The target was an N-acetyltransferase from Paenibacillus.

Target sequence: MSDLNTVYIETERLVVRSFGEQDFEQFKRLLDLYGGWQRQKPKAKEFFDWHLSNYEKMDIITGTICLGVFEKETGEILGQVAAQEHDDLHEPEFGYGILPYAREKGYAKEAAKGTLGWIQEKYDIPYIIGTAAINNIPSQKVLEYCGFQLVDEQNLLIHMMNERHDFKYYRYYFHPLCLLYAFSLLHKNRRHPHEKARNFPSLRQSAGGCFFPNKIYND

Starting minibinder sequence: SDPEDAYRRLALSLSRAVISLMRKSGGLFDASRIAEAQAMLDIATETMDDDDIDALGDAIQELLDSN

Folding the sequences together gives this model.
């Protein structure tokens, strides 16, 4: 067990961890977070097995890591957190969703803070993004509580629905030096726009997308 | 949709994050100057005016350079 790529994050009330084969029944409960689109054919087991396979590489830059959020005392699944490359923006994106029965108890905030701490320890990346639909105030508040900074609004395609929606685009900066460099370079570029090129990552990259439940629905 | 407004919001977001970092630095930065930068941030956020955003950035950069 300790030789496998597993994740175990403990918070005050939660265990945020990688799934194992024994978790399939509880994983199926997360399908409620995806609404009606998950009704397609035998996707639940295939989807679950795909998530398990992603633990072999633990790659959040160009892959996907999904973790279950479990209540510590009962072992019941409350939701999920995930990190993955955004399909259209091609930046690492943090996402989460809490099952309806478990909402309004601060679980999203607690799980997100614990998971961001784990990402900071395990990965050497300058930032991770979060997106929330402009009408999804609870998700916006979770991101802001966790220290994400609002950067922009973006019109993004929700590939599952084939619909474009307006999202707030946030960044979480993991390292103070990365933040200070980004600030100083942007400020110099603003003061001397004809003399300098921008030296920090673009807000846009390319197409393709994976849907996080927290982007459309209230928490 | 407006690229110039997106760029302004990015500048404000970074300024806000740096002010927060300075506030958490255990008194390394002068508290009265941090308070002044915060007031400038509030104004620039309301106006979305390039002059206000740049004045804020200048104030923050001066604080960083003085340390």
């Amino acid at each position: 067990m300790s030789d496998l790529n597993t994740v175990y994050i403990e918070t005050e009330r939660l265990v945020v961890r990688s799934f194992g084969e024994q978790d399939f029944e509880q994983f199926k409960r997360l399908l409620d977070l995806y609404g009606g689109w998950q009704r397609q054919k035998p996707k639940a087991k295939e989807f679950f097995d795909w998530h398990l396979s992603n633990y072999e590489k633990m790659d959040i830059i160009t892959g996907t890591i999904c973790l279950g959020v479990f209540e510590k005392e009962t072992g019941e699944i409350l939701g999920q957190v995930a990190a993955q490359e955004h399909d259209d923006l091609h930046e690492p994106e943090f996402g989460y969703g809490i099952l309806p029965y478990a909402r309004e108890k601060g679980y999203a905030k607690e799980a997100a803070k614990g998971t961001l701490g784990w990402i900071q320890e395990k990965y050497d990346i300058p930032y991770i993004i979060g997106t929330a639909a402009i009408n999804n105030i609870p998700s916006q508040k979770v991101l802001e509580y966790c220290g994400f900074q609002l950067v922009d609004e973006q019109n993004l395609l929700i590939h599952m629905m084939n619909e474009r929606h307006d999202f707030k685009y946030y960044r979480y900066y993991f390292h103070p030096l990365c933040l200070l460099y980004a600030f100083s370079l942007l400020h110099k570029n603003r003061r001397h726009p004809h003399e300098k090129a921008r030296n920090f990552p673009s807000l846009r990259q390319s197409a393709g997308g994976c849907f996080f439940p927290n982007k459309i629905y209230n928490d | 949709s407006d690229p110039e407004d997106a760029y302004r919001r990015l500048a404000l977001s970074l300024s806000r994050a740096v002010i927060s970092l300075m506030r958490k630095s255990g008194g390394l930065f002068d508290a009265s100057r941090i308070a002044e930068a915060q007031a400038m941030l509030d104004i620039a956020t309301e106006t979305m005016d390039d002059d206000d955003i740049d004045a804020l950035g200048d104030a923050i950069q001066e604080l960083l350079d003085s340390n």

All structures and effects on binding described here were predicted computationally rather than measured.

The first variant carried Arg16→Ile + Ala17→Met in the binder's first helix, and what the pair did to predicted binding was strengthen it greatly. Ala17 had rested against the target's Gln149 and Leu179; the longer methionine kept both and also reached Tyr173. Arg16 had only grazed the target's Gln149 and Leu150, and isoleucine found no lasting partner. Nearby, binder Ser13 gained a hydrogen bond to the backbone of target Val151. Fuller packing at position 17 seemed a likely explanation, although the two mutations were not tested separately. This became the working design.

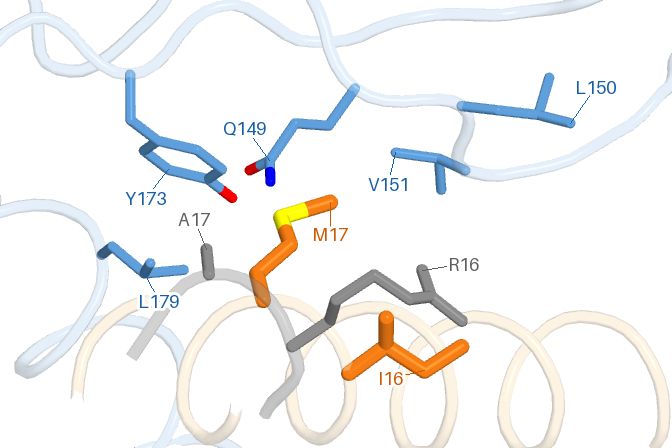
Arg16→Ile + Ala17→Met, with old side chains in gray, new ones in orange, and target Gln149, Leu150, Val151, Tyr173 and Leu179 in blue. Dashes in these pictures mark polar contacts in a single prediction; only those that persist from model to model count as bonds in the text.

Upon Met17→Gln, the complex was predicted to form far less readily. Glutamine, similar in length but polar at its tip, held on to target Leu179 while letting go of Gln149 and Tyr173, and binder Leu14 lost its contacts with target Tyr173 and Ala182. In this background the amide apparently gave up packing and gained nothing in return. Methionine stayed.

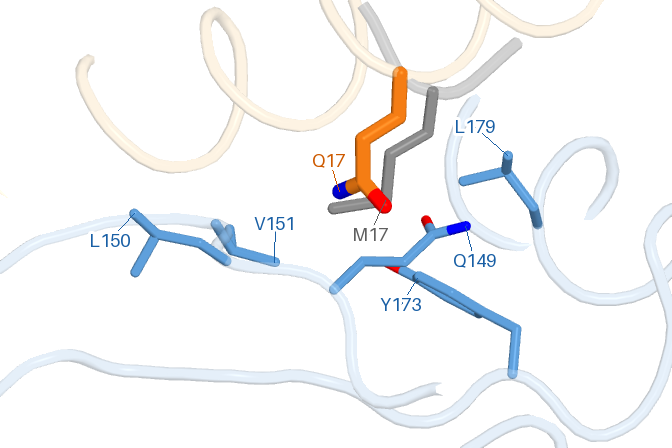
Met17→Gln beside target Gln149, Leu150, Val151, Tyr173 and Leu179.

Once Asp54→Asn was introduced in the binder's third helix, the modelled interaction weakened. Aspartate had formed a salt bridge with target Arg190 and lain against Arg191. Asparagine still touched both, but offered Arg190 only a hydrogen bond, and binder Leu14 slipped off target Ala182. Since the two side chains are nearly the same shape, the missing negative charge was the probable cost. Aspartate was retained.

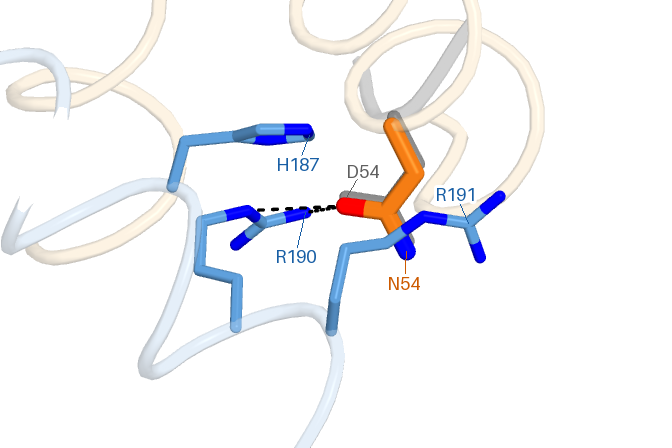
Asp54→Asn with target His187, Arg190 and Arg191.

What Tyr7→Asn + Ala55→Asp did to predicted binding was weaken it severely. Tyr7, in the first helix, had leaned on the target's Leu186 and Arg190, while Ala55, in the third, had no consistent contact. The variant could not be placed reliably on the target, so there were no new contacts to read. Losing the aromatic ring or adding an acid to an already acidic helix might have been responsible. The pair was dropped.

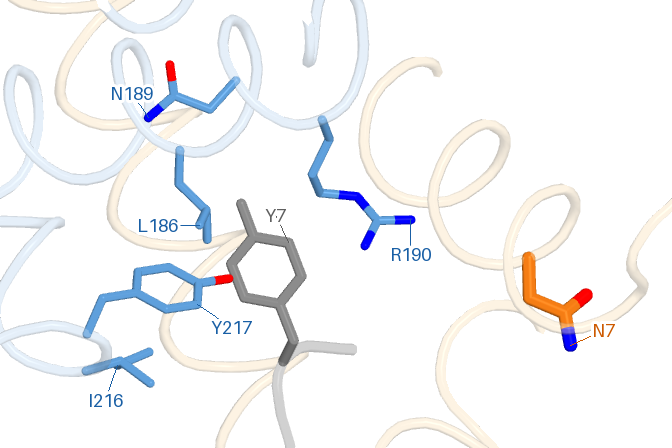
Tyr7→Asn, overlaid on the earlier design's pose, near target Leu186, Asn189 and Arg190.

Upon Asp58→Phe, in the third helix, the modelled complex formed far less readily. Asp58 had hydrogen-bonded to target His187 through both backbone and side chain, and had paired with Arg191. A bulky, nonpolar ring can supply neither side-chain interaction, which plausibly explained why no dependable binding arrangement emerged. The working design was unchanged.

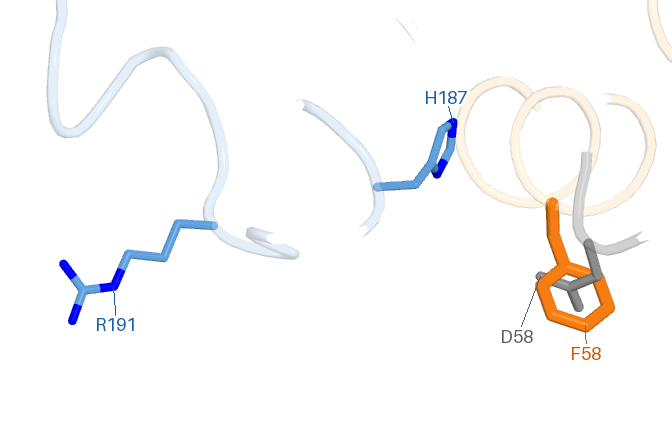
Asp58→Phe next to target His187 and Arg191.

Once Tyr7→Asn + Met17→Gln + Phe29→Tyr + Leu64→Ile were introduced, the predicted interaction strengthened. Asn7 traded the tyrosine's packing for a hydrogen bond to target Arg190. Gln17 lost target Tyr173, but this time kept both Gln149 and Leu179 and hydrogen-bonded to the backbone of Leu150, in a strand. In a binder loop, Tyr29 brushed target Leu180, where phenylalanine had made no stable contact, and Ile64 in the third helix sat against Leu180 and Phe183 as leucine had. Binder Leu21 and Gln61 added packing with target Leu179 and Ser184, respectively, while binder Leu14 lost Tyr173 and Ala182.

Two of these mutations had appeared in much poorer variants, so their value evidently depended on the surrounding sequence, and no single change could take the credit. All four went into the working design.

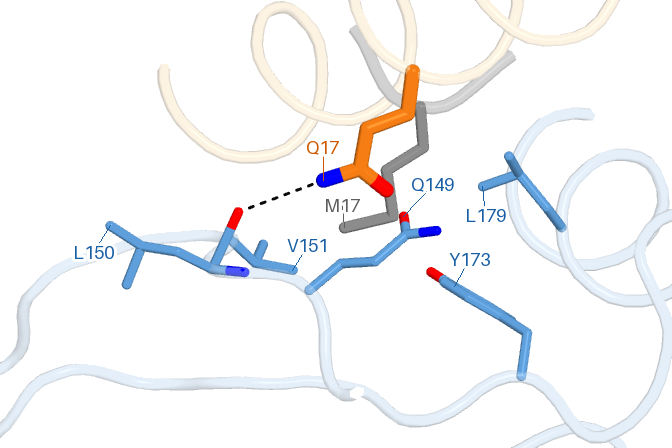
Met17→Gln among target Gln149, Leu150, Val151, Tyr173 and Leu179.

The effect of Ile64→Leu + Ser66→Ala, at the end of the third helix, was to weaken computed binding sharply. Leu64 met the same target residues as isoleucine, Leu180 and Phe183, and position 66 had no regular partner before or after. The losses lay elsewhere: binder Gln17's hydrogen bond to target Leu150, and binder Gln61's packing against Ser184. Perhaps the β-branched isoleucine helped seat the binder so that these could form, but an effect of Ala66 could not be excluded. Neither mutation was kept.

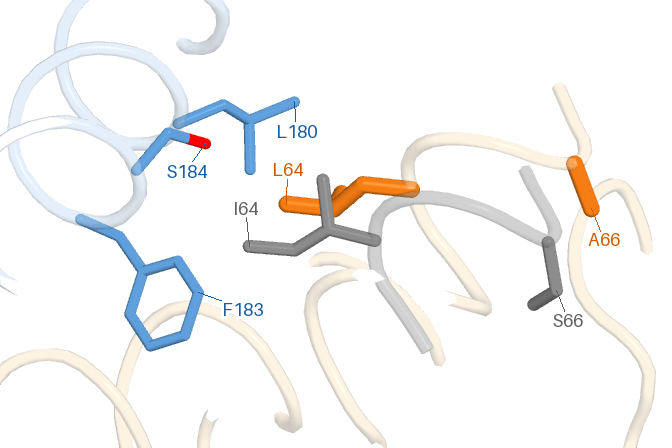
Ile64→Leu + Ser66→Ala with target Leu180, Phe183 and Ser184.

Upon Leu10→Ile, in the first helix, the complex was expected to form more readily. Leucine had been lying against Leu186 on a target helix, whereas isoleucine packed against Val151 and Asp152 on the strand. Moving the branch closer to the backbone seemed to suit that surface, which binder Arg9, Ser13 and Gln17 also engaged. Ile10 joined the working design.

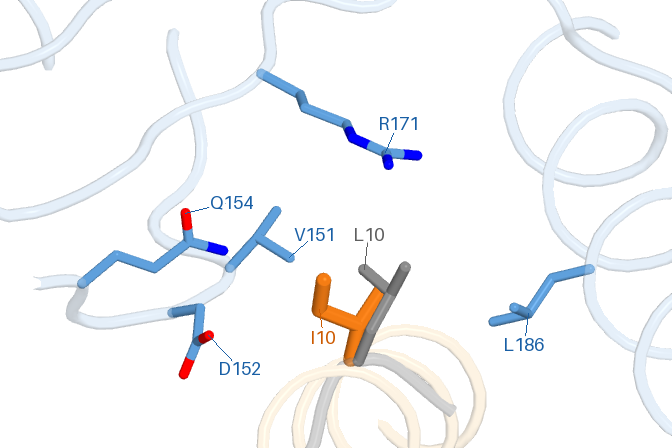
Leu10→Ile surrounded by target Val151, Asp152, Gln154, Arg171 and Leu186.

Once Tyr29→Asp was placed in the loop, the modelled interaction weakened greatly, leaving no well-defined complex. Tyrosine had made only glancing contact with target Leu180, too little to explain such a loss. A charge near that hydrophobic patch, or a disturbance of the binder's own fold, might have been the cause. Tyrosine stayed.

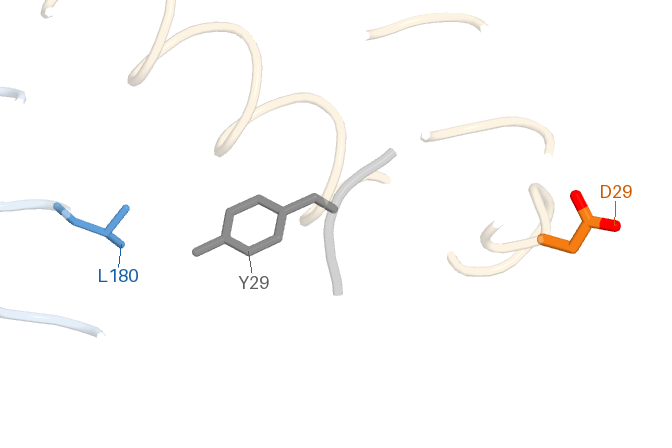
Tyr29→Asp, superimposed on the earlier design's pose, near target Leu180.

What Gly57→Gln did to predicted binding was weaken it substantially. This third-helix glycine had just skimmed the target's Phe183 and His187. Glutamine packed against both and hydrogen-bonded to Arg190, and binder Gln61 also reached His187. However, the binder lost Asn7's hydrogen bond to Arg190, Asp58's backbone hydrogen bond to His187 and Leu21's contact with Leu179, and its Arg8 came close to the like-charged Arg190. The added side chain probably displaced an interface that already fitted closely, and glycine was retained.

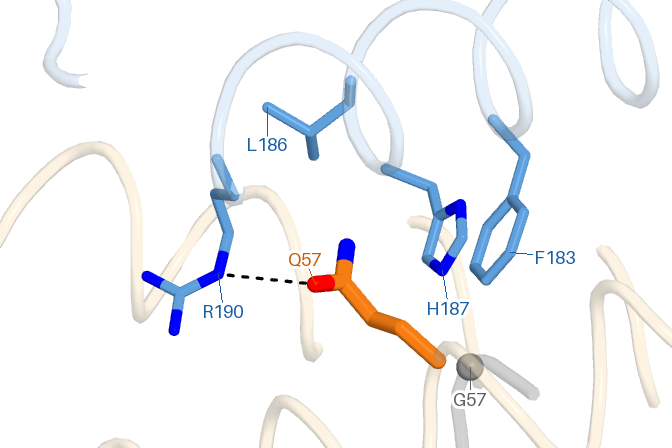
Gly57→Gln facing target Phe183, Leu186, His187 and Arg190.

Upon Asp54→Glu, the computed complex formed far less readily. The charge that had paired with target Arg190 was preserved, yet the binder no longer settled into a trustworthy position. One extra methylene may have carried the carboxylate out of register. Together with the asparagine result, this suggested that both charge and reach mattered here. Asp54 remained.

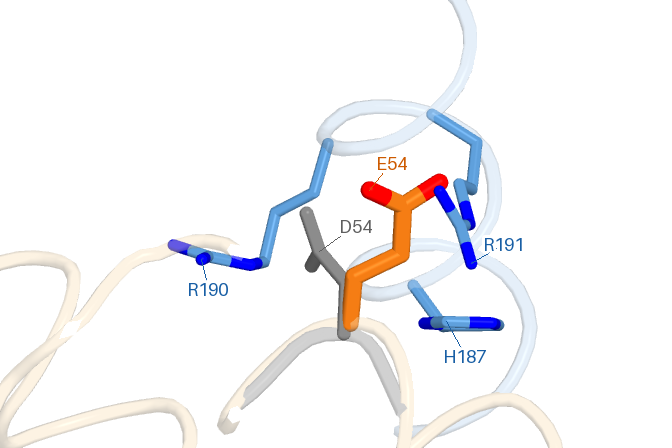
Asp54→Glu, laid onto the earlier design's pose, with target His187, Arg190 and Arg191.

Once Ala6→Asn + Asp54→Tyr + Gln61→Tyr + Ile64→Asn were introduced, the predicted interaction weakened severely, and its geometry became uncertain. Ala6, in the first helix, had scarcely met target Asp152. The other three had supplied the salt bridge to Arg190, a hydrogen bond to Ser184, and nonpolar contact with Leu180 and Phe183. Changing so much of the third helix's binding face was presumably too costly, though the blame could not be apportioned. The variant was discarded.

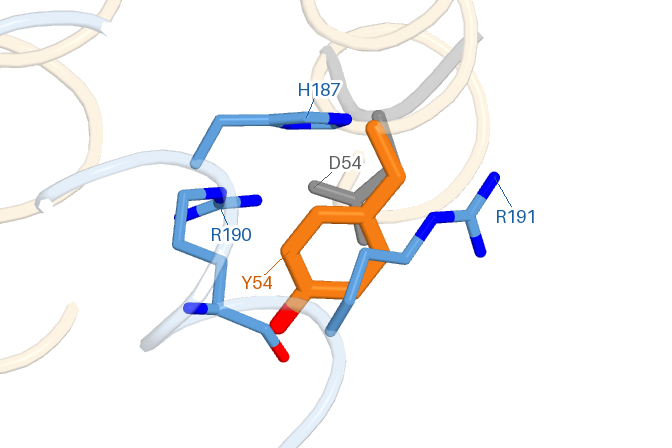
Asp54→Tyr, overlaid on the earlier design's pose, beside target His187, Arg190 and Arg191.

The effect of Arg9→Lys + Ile10→Lys + Ser15→Gly + Asp54→Tyr on computed binding was a large loss, with no reliable placement of the binder. Arg9 had formed a salt bridge with target Asp152 and a hydrogen bond to the backbone of Glu153, a combination that lysine might struggle to reproduce. Lys10 put a charge where isoleucine had covered target Val151. Ser15 had only brushed target Phe183, but glycine could have loosened the first helix, and Tyr54 again removed an acid from beside Arg190. Any of these might have contributed, and none was carried forward.

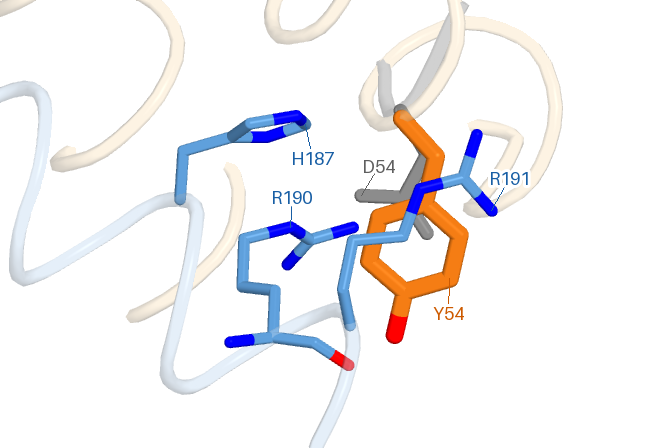
Asp54→Tyr on the earlier design's pose, with target His187, Arg190 and Arg191 drawn.

Upon Leu14→Met + Gln17→Phe + Tyr29→Trp + Asp54→Trp, the complex was predicted to form far less readily. Leu14 had rested on target Phe183, Gln17 had bonded to the Leu150 backbone, Tyr29 had grazed Leu180, and Asp54 had paired with Arg190. The new arrangement was too uncertain to interpret, but three larger aromatic side chains could have crowded the interface while removing two polar anchors. The working design stood.

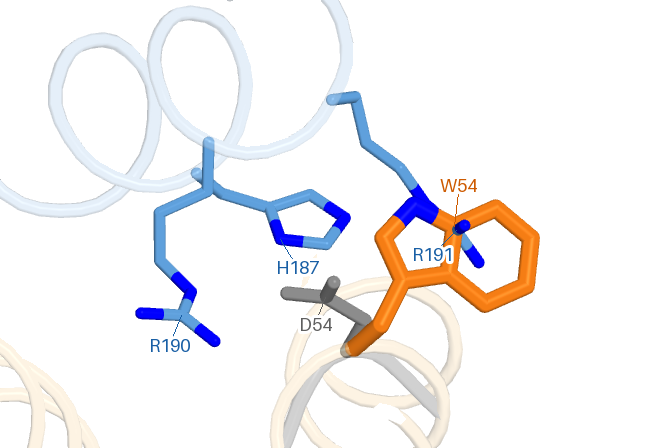
Asp54→Trp, superimposed on the earlier design's pose, near target His187, Arg190 and Arg191.

Once Leu14→Tyr + Gln61→Arg were introduced, the modelled interaction weakened greatly, again without a credible docked structure. Leu14 in the first helix and Gln61 in the third had engaged neighbouring target residues, Phe183 and Ser184. Tyrosine may have been too bulky or polar for the first site, and arginine poorly suited to a helix bearing Arg190 and Arg191, but the two effects were not separated. Both mutations were set aside.

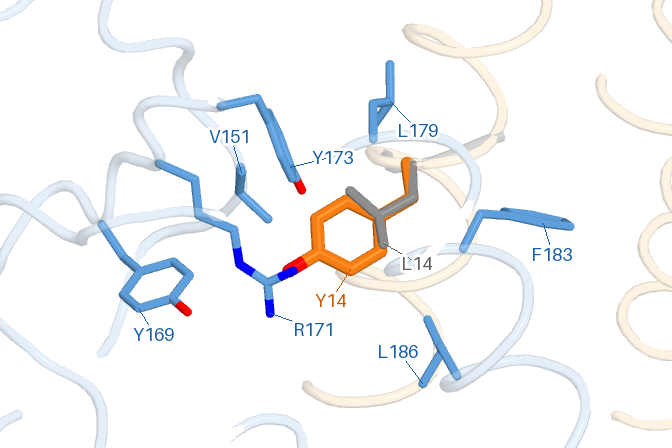
Leu14→Tyr, laid onto the earlier design's pose, among target Val151, Tyr173, Leu179, Phe183 and Leu186.

The best design overall carried Tyr7→Asn + Leu10→Ile + Arg16→Ile + Ala17→Gln + Phe29→Tyr + Leu64→Ile. It was predicted to bind far better than the starting minibinder, with a confidently modelled interface.

Final sequence: SDPEDANRRIALSLSIQVISLMRKSGGLYDASRIAEAQAMLDIATETMDDDDIDALGDAIQELIDSN

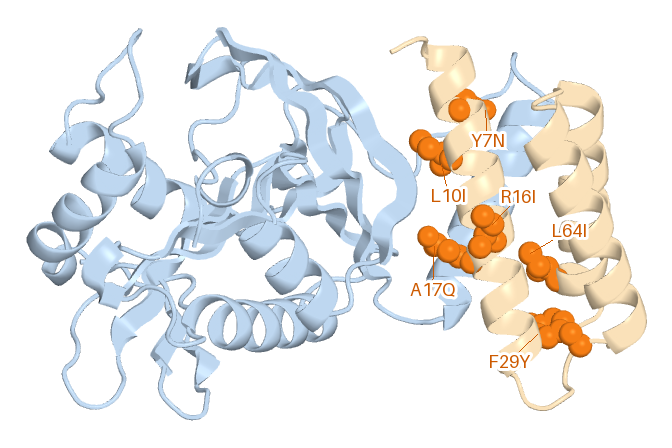
The whole final complex, with the target in pale blue, the binder in pale orange, and side chains that differ from the start as orange spheres.

The predictions favored a binder that matched three neighbouring surfaces. The target's hydrophobic patch of Pro176, Leu179, Leu180 and Phe183 took aliphatic side chains: binder Leu14, Val18, Leu21, Ile60 and Ile64, with aromatic Tyr29 at the rim. The target strand from Leu150 to Glu153 took a β-branched Ile10, a salt bridge from Arg9, and hydrogen bonds to its backbone from Arg9, Ser13 and Gln17. Glutamine at 17 was favored only in designs where that bond formed, and methionine did much better in the earlier background. The target's basic Arg190 and Arg191, with His187, took the binder's short acids Asp50, Asp54 and Asp58, supported by Ile53's packing and by hydrogen bonds from Asn7 to Arg190 and from Gln61 to nearby Ser184.

The predictions disfavored neutralizing or lengthening binder Asp54, putting phenylalanine at 58 or aspartate at 29, and filling the space at Gly57 with glutamine. Variants that brought in several large or charged side chains at once also fared badly. Even conservative mutations could shift contacts far from their own site, so a side chain's predicted value had to be judged in the design that carried it.